# Mutating a minibinder against the histidine utilization repressor

The target is the histidine utilization repressor from Pseudomonadota.

Target sequence, possibly a single domain of the protein: MNQEIVPHYQRVKRMIADRIKAGTWNPGDRISSEAELVKALGVSRMTINRALRELTIEGSLTRVQGVGTFVAMAKPQAALFEVRNIAEEISERGHQHRAEILTLKAEPAPDEIAATFGLKPGARVFHSVLLHRENELPVQLEDRYVDPRHAADYLDQDFTRQTPYVYLTAIAPISEAEHIIEAVLPGASERKLLKIDAHEPCLQLTRRTWSAGKPVSHVRLIYPGSRYRLSGRIAPK

Starting binder sequence: PPPPRLRIEFHFAFRRINGRLYLFIKLTVILTLPDGIYEATIRQRLEITEDELRRFRGRFRFRFRGRLRFRRIRRFR

Predicted starting complex, target first:
């Protein structure tokens, strides 16, 4: 009886599939890089590349250029009718959250923001832009304006250690909020930051927040449509 | 005609009225279709306790009950 000979790339595919099945790698996890797999398994880079490409085509893996290769997962789902911070969502999935601060400064308010806060056009407001990552994959771009009159220490906070949402709700408990959810096409810079293909649609959540009847925050949250889902249930009468 | 669009608006507010604490919630769904703009709205007022308000630590979850009944609010030609 002849022993079956299995091509090297099929052995690599099997090894990866077995680790996923065994739970060593879970949905959403970043797997070893091509270079690490070459070194660990002692096979050619072409063999590894073929195995990863085939698993990606089969839907077992997702590759994000410049970031890594991930075990495929159903898009993470957040409740439409729930308000909470992104770091908590990611941690509850057993994944690692990291925030990158792109902007944190005082600046003249855009006209819409000034109107929203009841300020004169061009009045100075606090502006923060954060990129949130889940296991190093960009999942949310947060673009927030804050009324300095109600959060004077905003610029002094370390938002790599707690999100702006957590800080703001602690100092200015929410009395009212408005959420607007729309599909958008992101601009070129947003696409580069989120590591998404050209023309990938995004979910945009715009939130206005009041505390004790005063407007405090205006935030725009942008999620790649391939990486996030919002769902809600309206119960029958 | 404008391109088809879906917009979901969800609003909540805590109010104290005559010593009682209420949660007001509103869901509005707006559809832009080739022939017009359609809107459906559900509003609810719920009496809540101080304990319920205190249990929300920056995490608010809401339940809507009812039916989305769309009506056309603008006609396109």
């Amino acid at each position: 009886m002849n022993q079956e000979i299995v091509p090297h790339y099929q052995r690599v595919k099997r090894m990866i599939a077995d680790r996923i099945k065994a739970g060593t790698w879970n949905p959403g996890d970043r797997i070893s890089s091509e270079a690490e797999l070459v070194k660990a398994l002692g096979v050619s880079r072409m063999t590894i590349n073929r195995a990863l490409r085939e698993l990606t085509i089969e839907g077992s893996l997702t590759r994000v250029q410049g970031v890594g290769t991930f075990v495929a997962m159903a898009k993470p789902q957040a409740a439409l009718f729930e308000v909470r911070n992104i770091a908590e969502e990611i941690s509850e999935r057993g994944h690692q959250h990291r925030a990158e601060i792109l902007t944190l400064k005082a600046e003249p308010a855009p006209d819409e923001i000034a109107a929203t806060f009841g300020l004169k056009p061009g009045a100075r407001v606090f502006h923060s832009v954060l990129l949130h990552r889940e296991n190093e994959l960009p999942v949310q771009l947060e673009d927030r304006y804050v009324d300095p009159r109600h959060a004077a220490d905003y610029l002094d906070q370390d938002f790599t250690r707690q999100t702006p949402y957590v800080y703001l709700t602690a100092i200015a408990p929410i009395s009212e909020a408005e959420h607007i959810i729309e599909a958008v096409l992101p601009g070129a810079s947003e696409r580069k930051l989120l590591k998404i293909d050209a023309h990938e649609p995004c979910l945009q959540l715009t939130r206005r927040t009041w505390s004790a009847g005063k407007p405090v925050s205006h935030v725009r949250l942008i999620y790649p449509g391939s990486r996030y889902r919002l769902s809600g249930r309206i119960a029958p009468k | 005609p404008p391109p088809p669009r879906l917009r979901i608006e969800f609003h909540f507010a805590f109010r104290r009225i005559n010593g009682r604490l209420y949660l007001f919630i509103k869901l509005t769904v707006i559809l832009t279709l080739p022939d017009g703009i359609y809107e459906a709205t559900i509003r609810q007022r719920l009496e809540i306790t101080e304990d319920e308000l205190r249990r929300f630590r920056g995490r608010f979850r809401f339940r809507f009950r009812g039916r989305l009944r769309f009506r056309r609010i603008r006609r396109f030609r």

All structures and outcomes described here are computed predictions, not laboratory measurements.

## 1. R61→S

The starting binder is the first template, the design on which mutants are built and against which they are compared. Its loop residue R61 lies against target E82 and forms a salt bridge with it.

The serine mutant ranks lower and is set aside. S61 only grazes E82, and binder F62 loses its backbone hydrogen bond to target F81. The long, positive side chain probably helps hold this loop against the target.

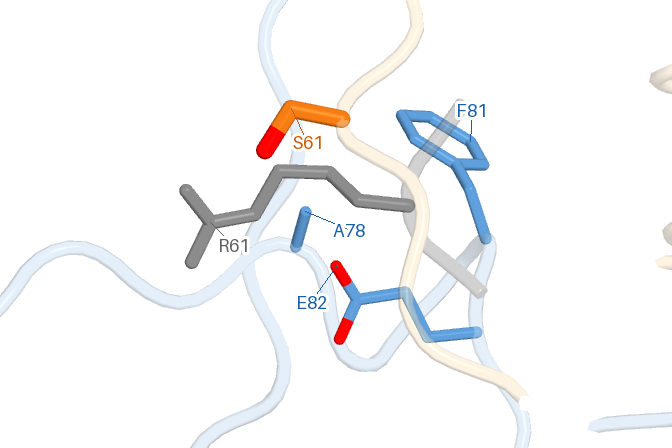
R61→S beside target A78, F81 and E82, with the old side chain in gray, the new one in orange and target residues in blue. These views use one predicted model apiece and draw its polar contacts as dashes; the description keeps to bonds found in a majority of the models.

## 2. E9→D

E9, on the binder's first strand, makes only glancing contact with target H179 and I180. Aspartate keeps the charge on a shorter side chain.

This mutant comes out far behind in the prediction, so E9 stays. D9 is equally peripheral, but binder R7 loses its salt bridge to target E182, and binder F10 and F12 lose some of their contact with H179. Although binder G58 gains a backbone bond to target V83, the pattern suggests an indirect disturbance of the strand.

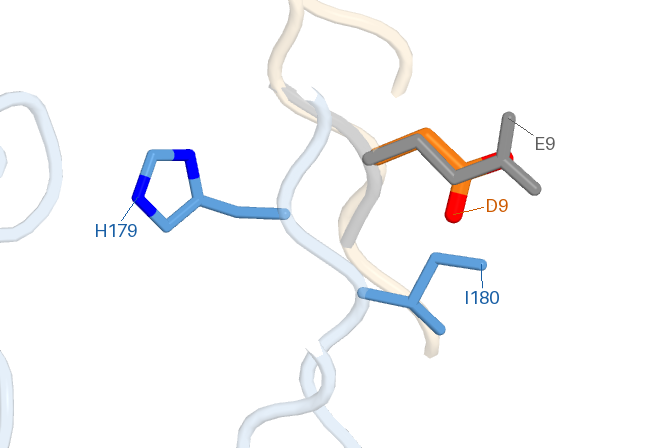
E9→D near target H179 and I180.

## 3. A13→S

Farther along the first strand, binder A13 rests against target E176. Serine adds a hydroxyl group.

Predicted affinity falls sharply, and the template keeps alanine. S13 still meets E176, but the salt bridge from binder R15 to that glutamate disappears. So do the contact of binder I8 with target L80 and a hydrogen bond from the binder's F10 backbone to target H179. The local contacts do not explain so large a penalty.

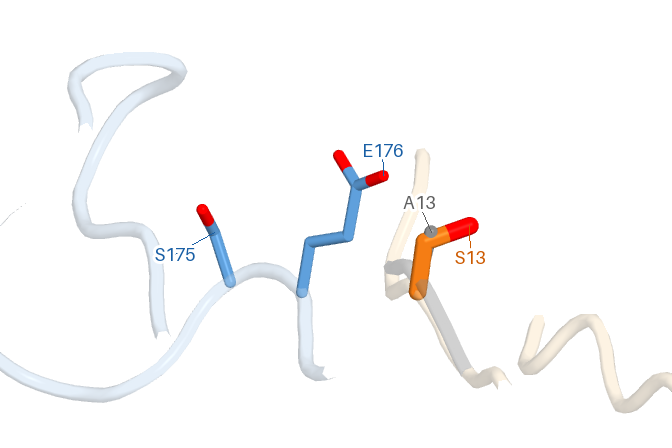
A13→S with target S175 and E176.

## 4. A13→G

Glycine removes the methyl group from binder A13, the residue resting against target E176.

The mutant scores below the template and is dropped. G13 merely brushes target S175 and E176, binder R15 again loses its salt bridge, and binder F10 and F12 engage target H179 less fully. Lost packing and a more flexible strand are plausible causes.

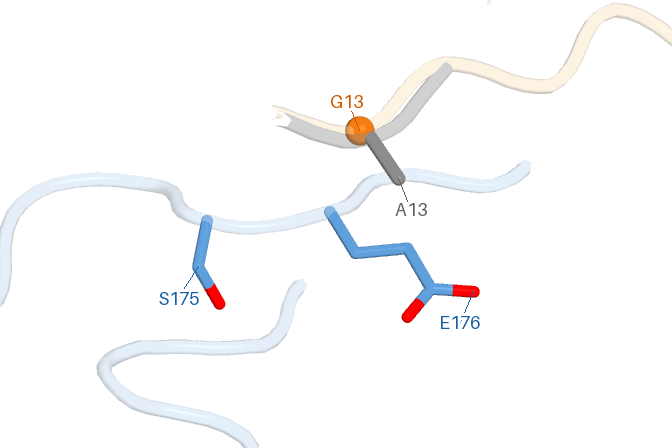
A13→G next to target S175 and E176.

## 5. A13→E

Here binder A13, with its small neutral contact to target E176, gives way to a longer, acidic residue.

The change is computed to be unfavorable, and A13 remains. E13 keeps the contact but brings like charges together. The losses at binder R15, F10 and F12 recur, despite new loop contacts with target F81 and V83. Repulsion may contribute, yet neutral serine fares worse. A broader inference is that alanine seats the strand in a way that none of these replacements reproduces.

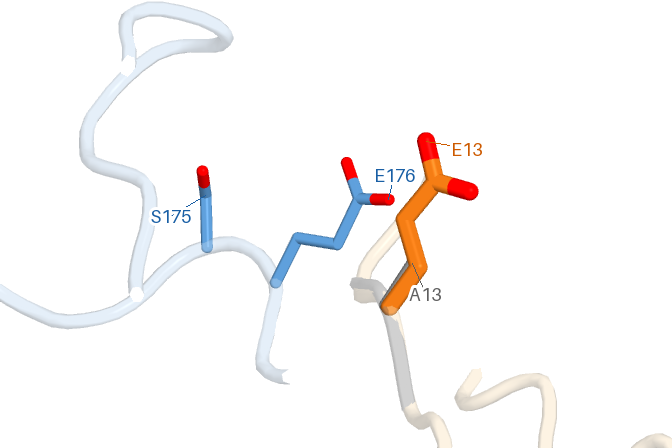
A13→E alongside target S175 and E176.

## 6. R7→Q

Binder R7, early in the first strand, lies across target I180 and E182 and forms a salt bridge with the latter.

With glutamine, the design ranks far lower, leaving the template unchanged. Q7 still touches I180 but no longer engages E182. No other contacts change, which points to the charge pair as an important anchor for this end of the strand.

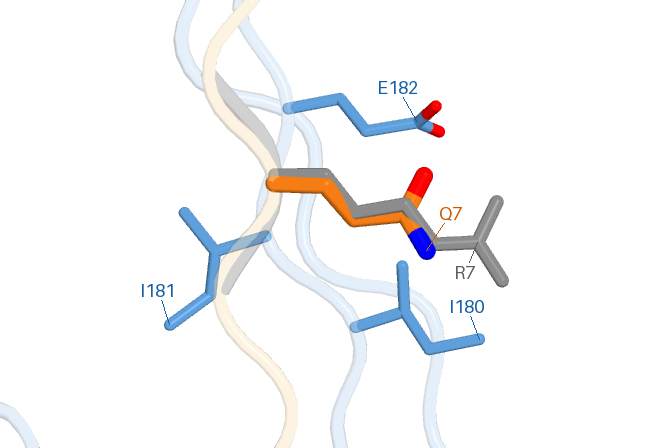
R7→Q with target I180, I181 and E182.

## 7. H11→R

In the middle of the first strand, binder H11 touches target E176 and E178 and hydrogen-bonds to E176.

Predicted affinity rises, and this mutant becomes the template. R11 forms salt bridges with both glutamates. Arginine is longer than histidine and more reliably charged, which likely suits this acidic pair. The gain comes even though binder R15 gives up its own bridge to E176 and binder F10 and F12 lose some contact with target H179, so those losses need not be decisive.

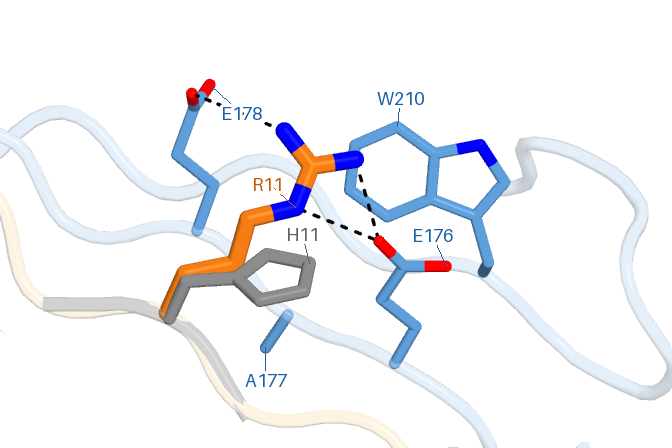
H11→R among target E176, A177, E178 and W210.

## 8. F12→L

Binder F12, also on the first strand, nestles against target V83, I174 and A177, while its backbone pairs with that of A177. Leucine is also nonpolar, but smaller.

The mutant scores far below the template and is discarded. L12 retains its interactions with A177 but loses V83 and I174. In the binder loop, R59 loses its bridge to target E82 and F62 its backbone bond to target F81. The ring seems to supply the reach needed to span this hydrophobic patch.

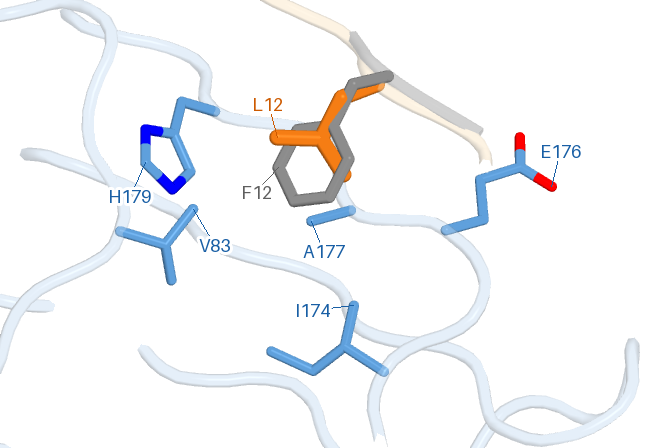
F12→L facing target V83, I174, E176, A177 and H179.

## 9. G66→N

Binder G66 sits in a loop, where its backbone hydrogen-bonds to the backbone of target A235.

Asparagine is computed to be strongly unfavorable, so glycine stays. N66 loses the bond and only skims target I234 and A235. Binder R65 gains a backbone bond to target K237, but other contacts go, including that of binder I42 with I234. The loop may need glycine's small size or conformational freedom to approach closely.

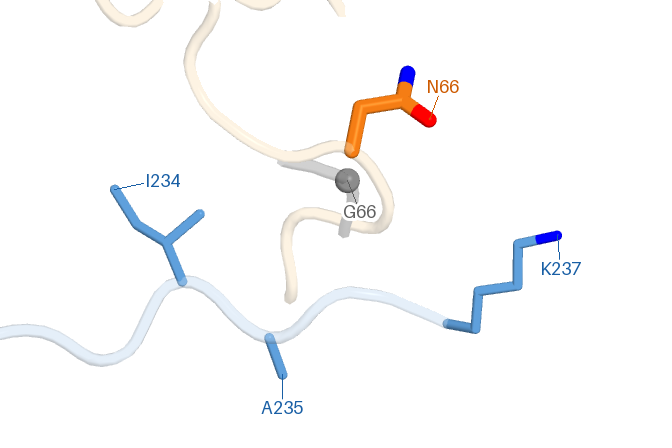
G66→N near target I234, A235 and K237.

## 10. F10→E

On the first strand, binder F10 lies against target F81 and H179 and pairs with the H179 backbone.

Predicted affinity falls steeply with glutamate, and the mutation is not kept. E10 preserves the backbone pairing and makes another hydrogen bond to H179, but the packing against both target residues vanishes. Binder F62 and G66 also lose their backbone bonds to the target. A polar bond appears to be a poor substitute for a broad aromatic surface here.

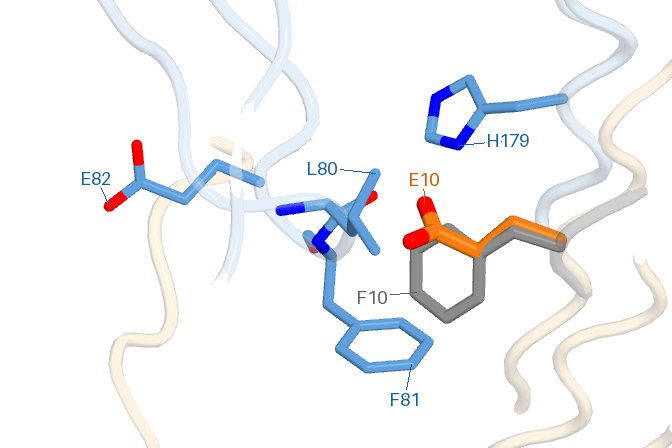
F10→E with target L80, F81, E82 and H179.

## 11. R59→E

Binder loop residue R59 forms salt bridges with target E82 and E92, while also lying against the like-charged target R84. Glutamate reverses its charge.

The reversal comes out far behind in the prediction, and R59 is retained. E59 has neither bridge and sits near target E88. Farther along, binder G66 and L68 lose their hold on target A235 and I234, although the first strand gains some contacts. Despite R84, this surface seems to behave as an acidic patch.

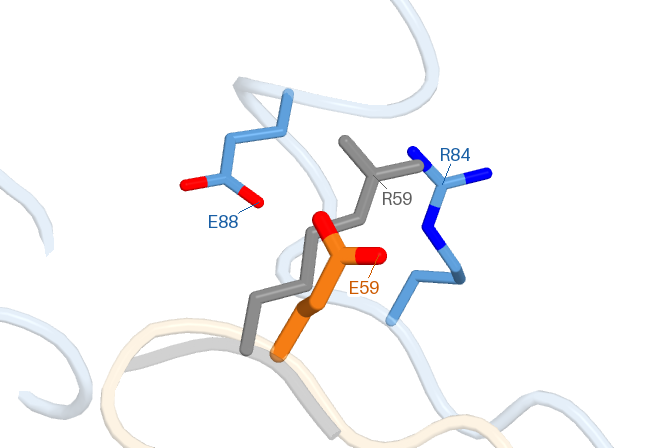
R59→E near target R84 and E88, with the old binder laid onto the new pose.

## 12. F10→L

Leucine replaces binder F10, the aromatic neighbor of target F81 and H179, keeping the position hydrophobic.

This mutant ranks far lower and is set aside. L10 holds on to F81 and the backbone pairing but no longer lies against H179. Binder R11 and F12 also lose packing with target E178 and I174, respectively. Together with the glutamate result, this suggests that the site needs a large, flat side chain and that hydrophobicity alone is insufficient.

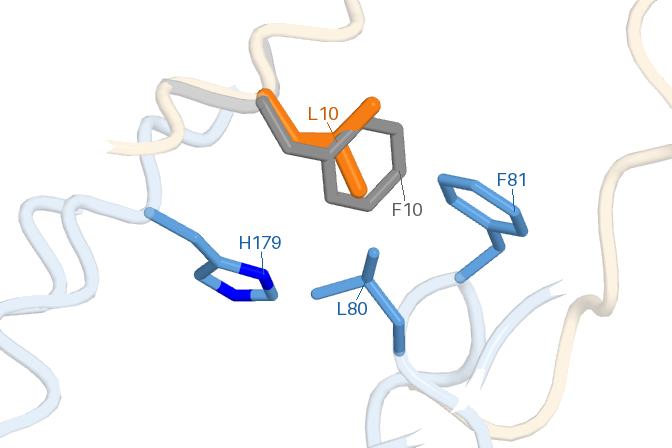
F10→L beside target L80, F81 and H179.

## 13. F60→Y

In the current template, binder loop residue F60 touches target V83 and shares a backbone hydrogen bond with it. Tyrosine adds a hydroxyl to the tip of the ring.

The mutant comes out ahead in the prediction, and Y60 joins R11 in the template. Y60 keeps both interactions with V83, reaches target I174 and hydrogen-bonds to its backbone. Binder F10 and F12 recover their lost contacts with target H179. The likely benefit is that a single residue now fastens onto two separate stretches of the target chain.

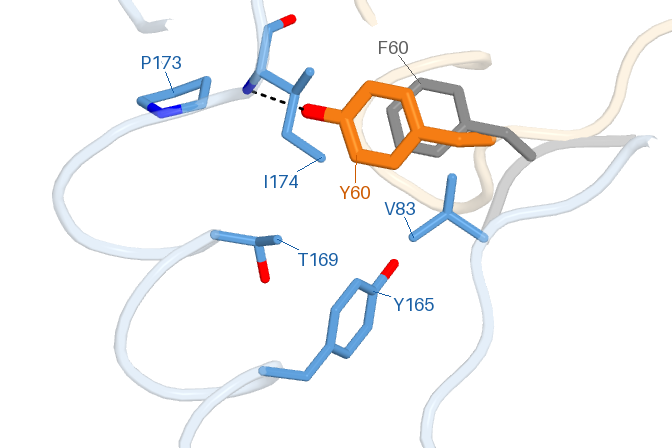
F60→Y among target V83, Y165, T169, P173 and I174.

## 14. Y60→H

Binder Y60 links target V83 and I174 through packing and hydrogen bonds. Histidine offers a smaller polar ring.

Predicted affinity falls, so tyrosine stays. H60 makes only faint contact with target F81, E82 and V83, and the hydrogen bonds to V83 and I174 are gone. Histidine is probably too short to reach I174 and too polar to match the packing of phenylalanine or tyrosine against V83.

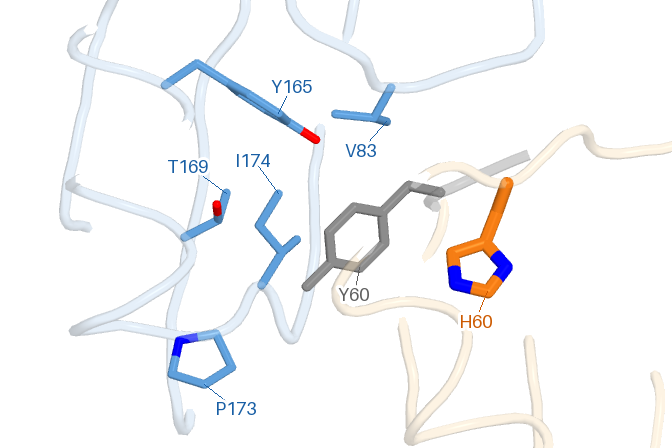
Y60→H with target V83, Y165, T169, P173 and I174.

## 15. F10→L

Leucine is now placed at binder position 10 in the template carrying Y60. Here F10 contacts target F81 and H179, and its backbone is hydrogen-bonded to H179.

The mutant scores far below the template, and F10 remains. The prediction yields no reliable placement of the binder, so no new contacts can be described. The result agrees with mutant 12 and suggests that Y60 does not compensate for losing this ring.

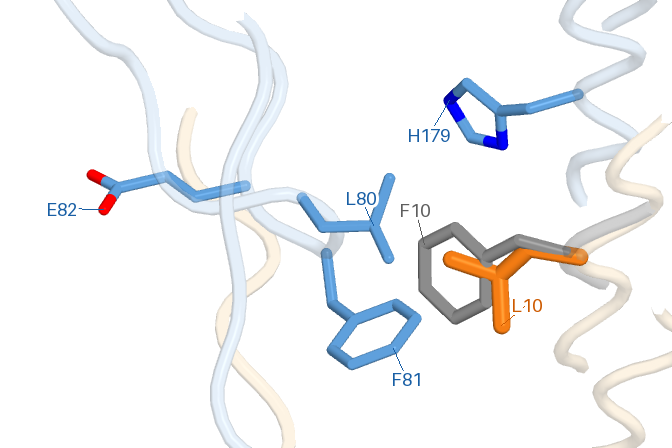
F10→L near target L80, F81, E82 and H179.

## 16. K26→R

K26, on the binder's second strand, has no consistent contact with the target. Arginine preserves its positive charge.

The swap is computed to be unfavorable and is not carried forward. R26 likewise finds no steady partner on the target, and the interface contacts offer no explanation.

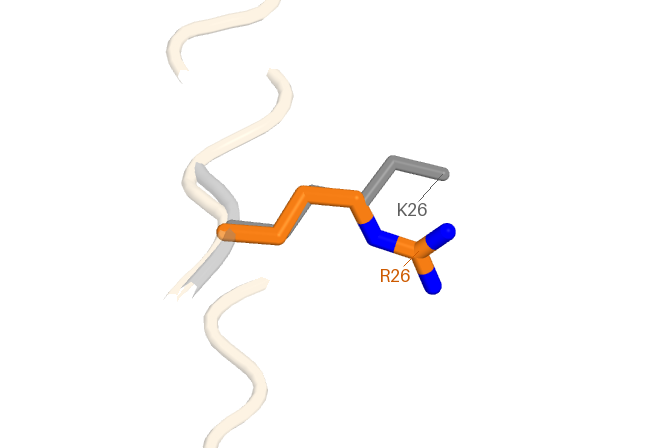
K26→R, with no target residue close enough to be drawn.

## 17. F10→W + I42→L + R57→Y

Three binder positions change together. F10 on the first strand touches target F81 and H179, I42 on the third strand touches target I234, and R57 in the helix touches target P173.

The combination ranks higher and becomes the template. W10 keeps the F81 and H179 interactions, extends to target L80 and E82, and hydrogen-bonds to the L80 backbone. L42 and Y57 retain their predecessors' partners, while binder F62 loses its packing against F81. Tryptophan's larger ring and NH donor make it a plausible contributor, consistent with the results for leucine and glutamate. However, none of the three mutations is tested alone, so the credit belongs to the set.

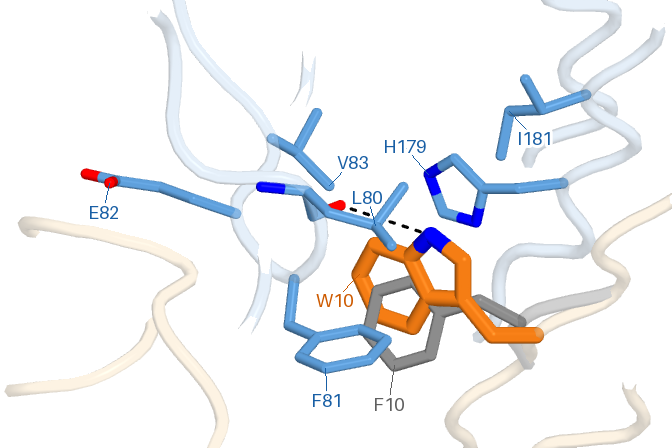
F10→W surrounded by target L80, F81, E82, V83, H179 and I181.

## The final design and what the target favors

The best design overall is mutant 17, which carries F10→W + H11→R + I42→L + R57→Y + F60→Y. It ranks far higher than the starting binder, and its interface is predicted with confidence.

Final binder sequence: PPPPRLRIEWRFAFRRINGRLYLFIKLTVILTLPDGIYEATLRQRLEITEDELRRFYGRYRFRFRGRLRFRRIRRFR

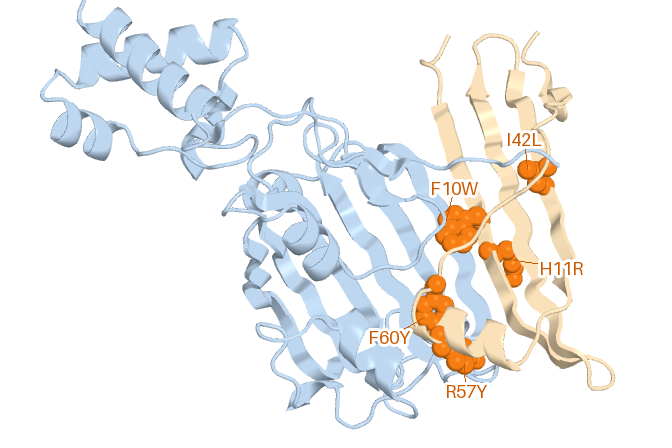
The whole final complex, with the target in pale blue, the binder in pale orange and the side chains that differ from the start as orange spheres.

The predictions favor a binder that pairs its first strand with the target's strand, using the backbones of binder positions 8, 10, 12 and 14 against target I181, H179, A177 and S175. A binder loop adds backbone bonds to target F81, V83 and A235, while binder L27, L42, F64 and L68 gather around target I234.

On this framework, large aromatic side chains are favored at binder positions 10, 12 and 60. Position 10 suits phenylalanine or, in the final combination, tryptophan against target F81 and H179. Position 12 suits phenylalanine spanning target V83 and I174, and position 60 suits a tyrosine that can reach the I174 backbone. Arginine is favored at binder positions 7, 11, 59 and 61, facing target glutamates E182, E176, E178 and E82.

The predictions argue against shrinking the aromatic anchors, or neutralizing or reversing the charges that face these glutamates. They also favor keeping alanine at binder position 13 and glycine at 66. Even conservative mutations with little or no target contact, such as E9→D and K26→R in the binder, can lower predicted affinity.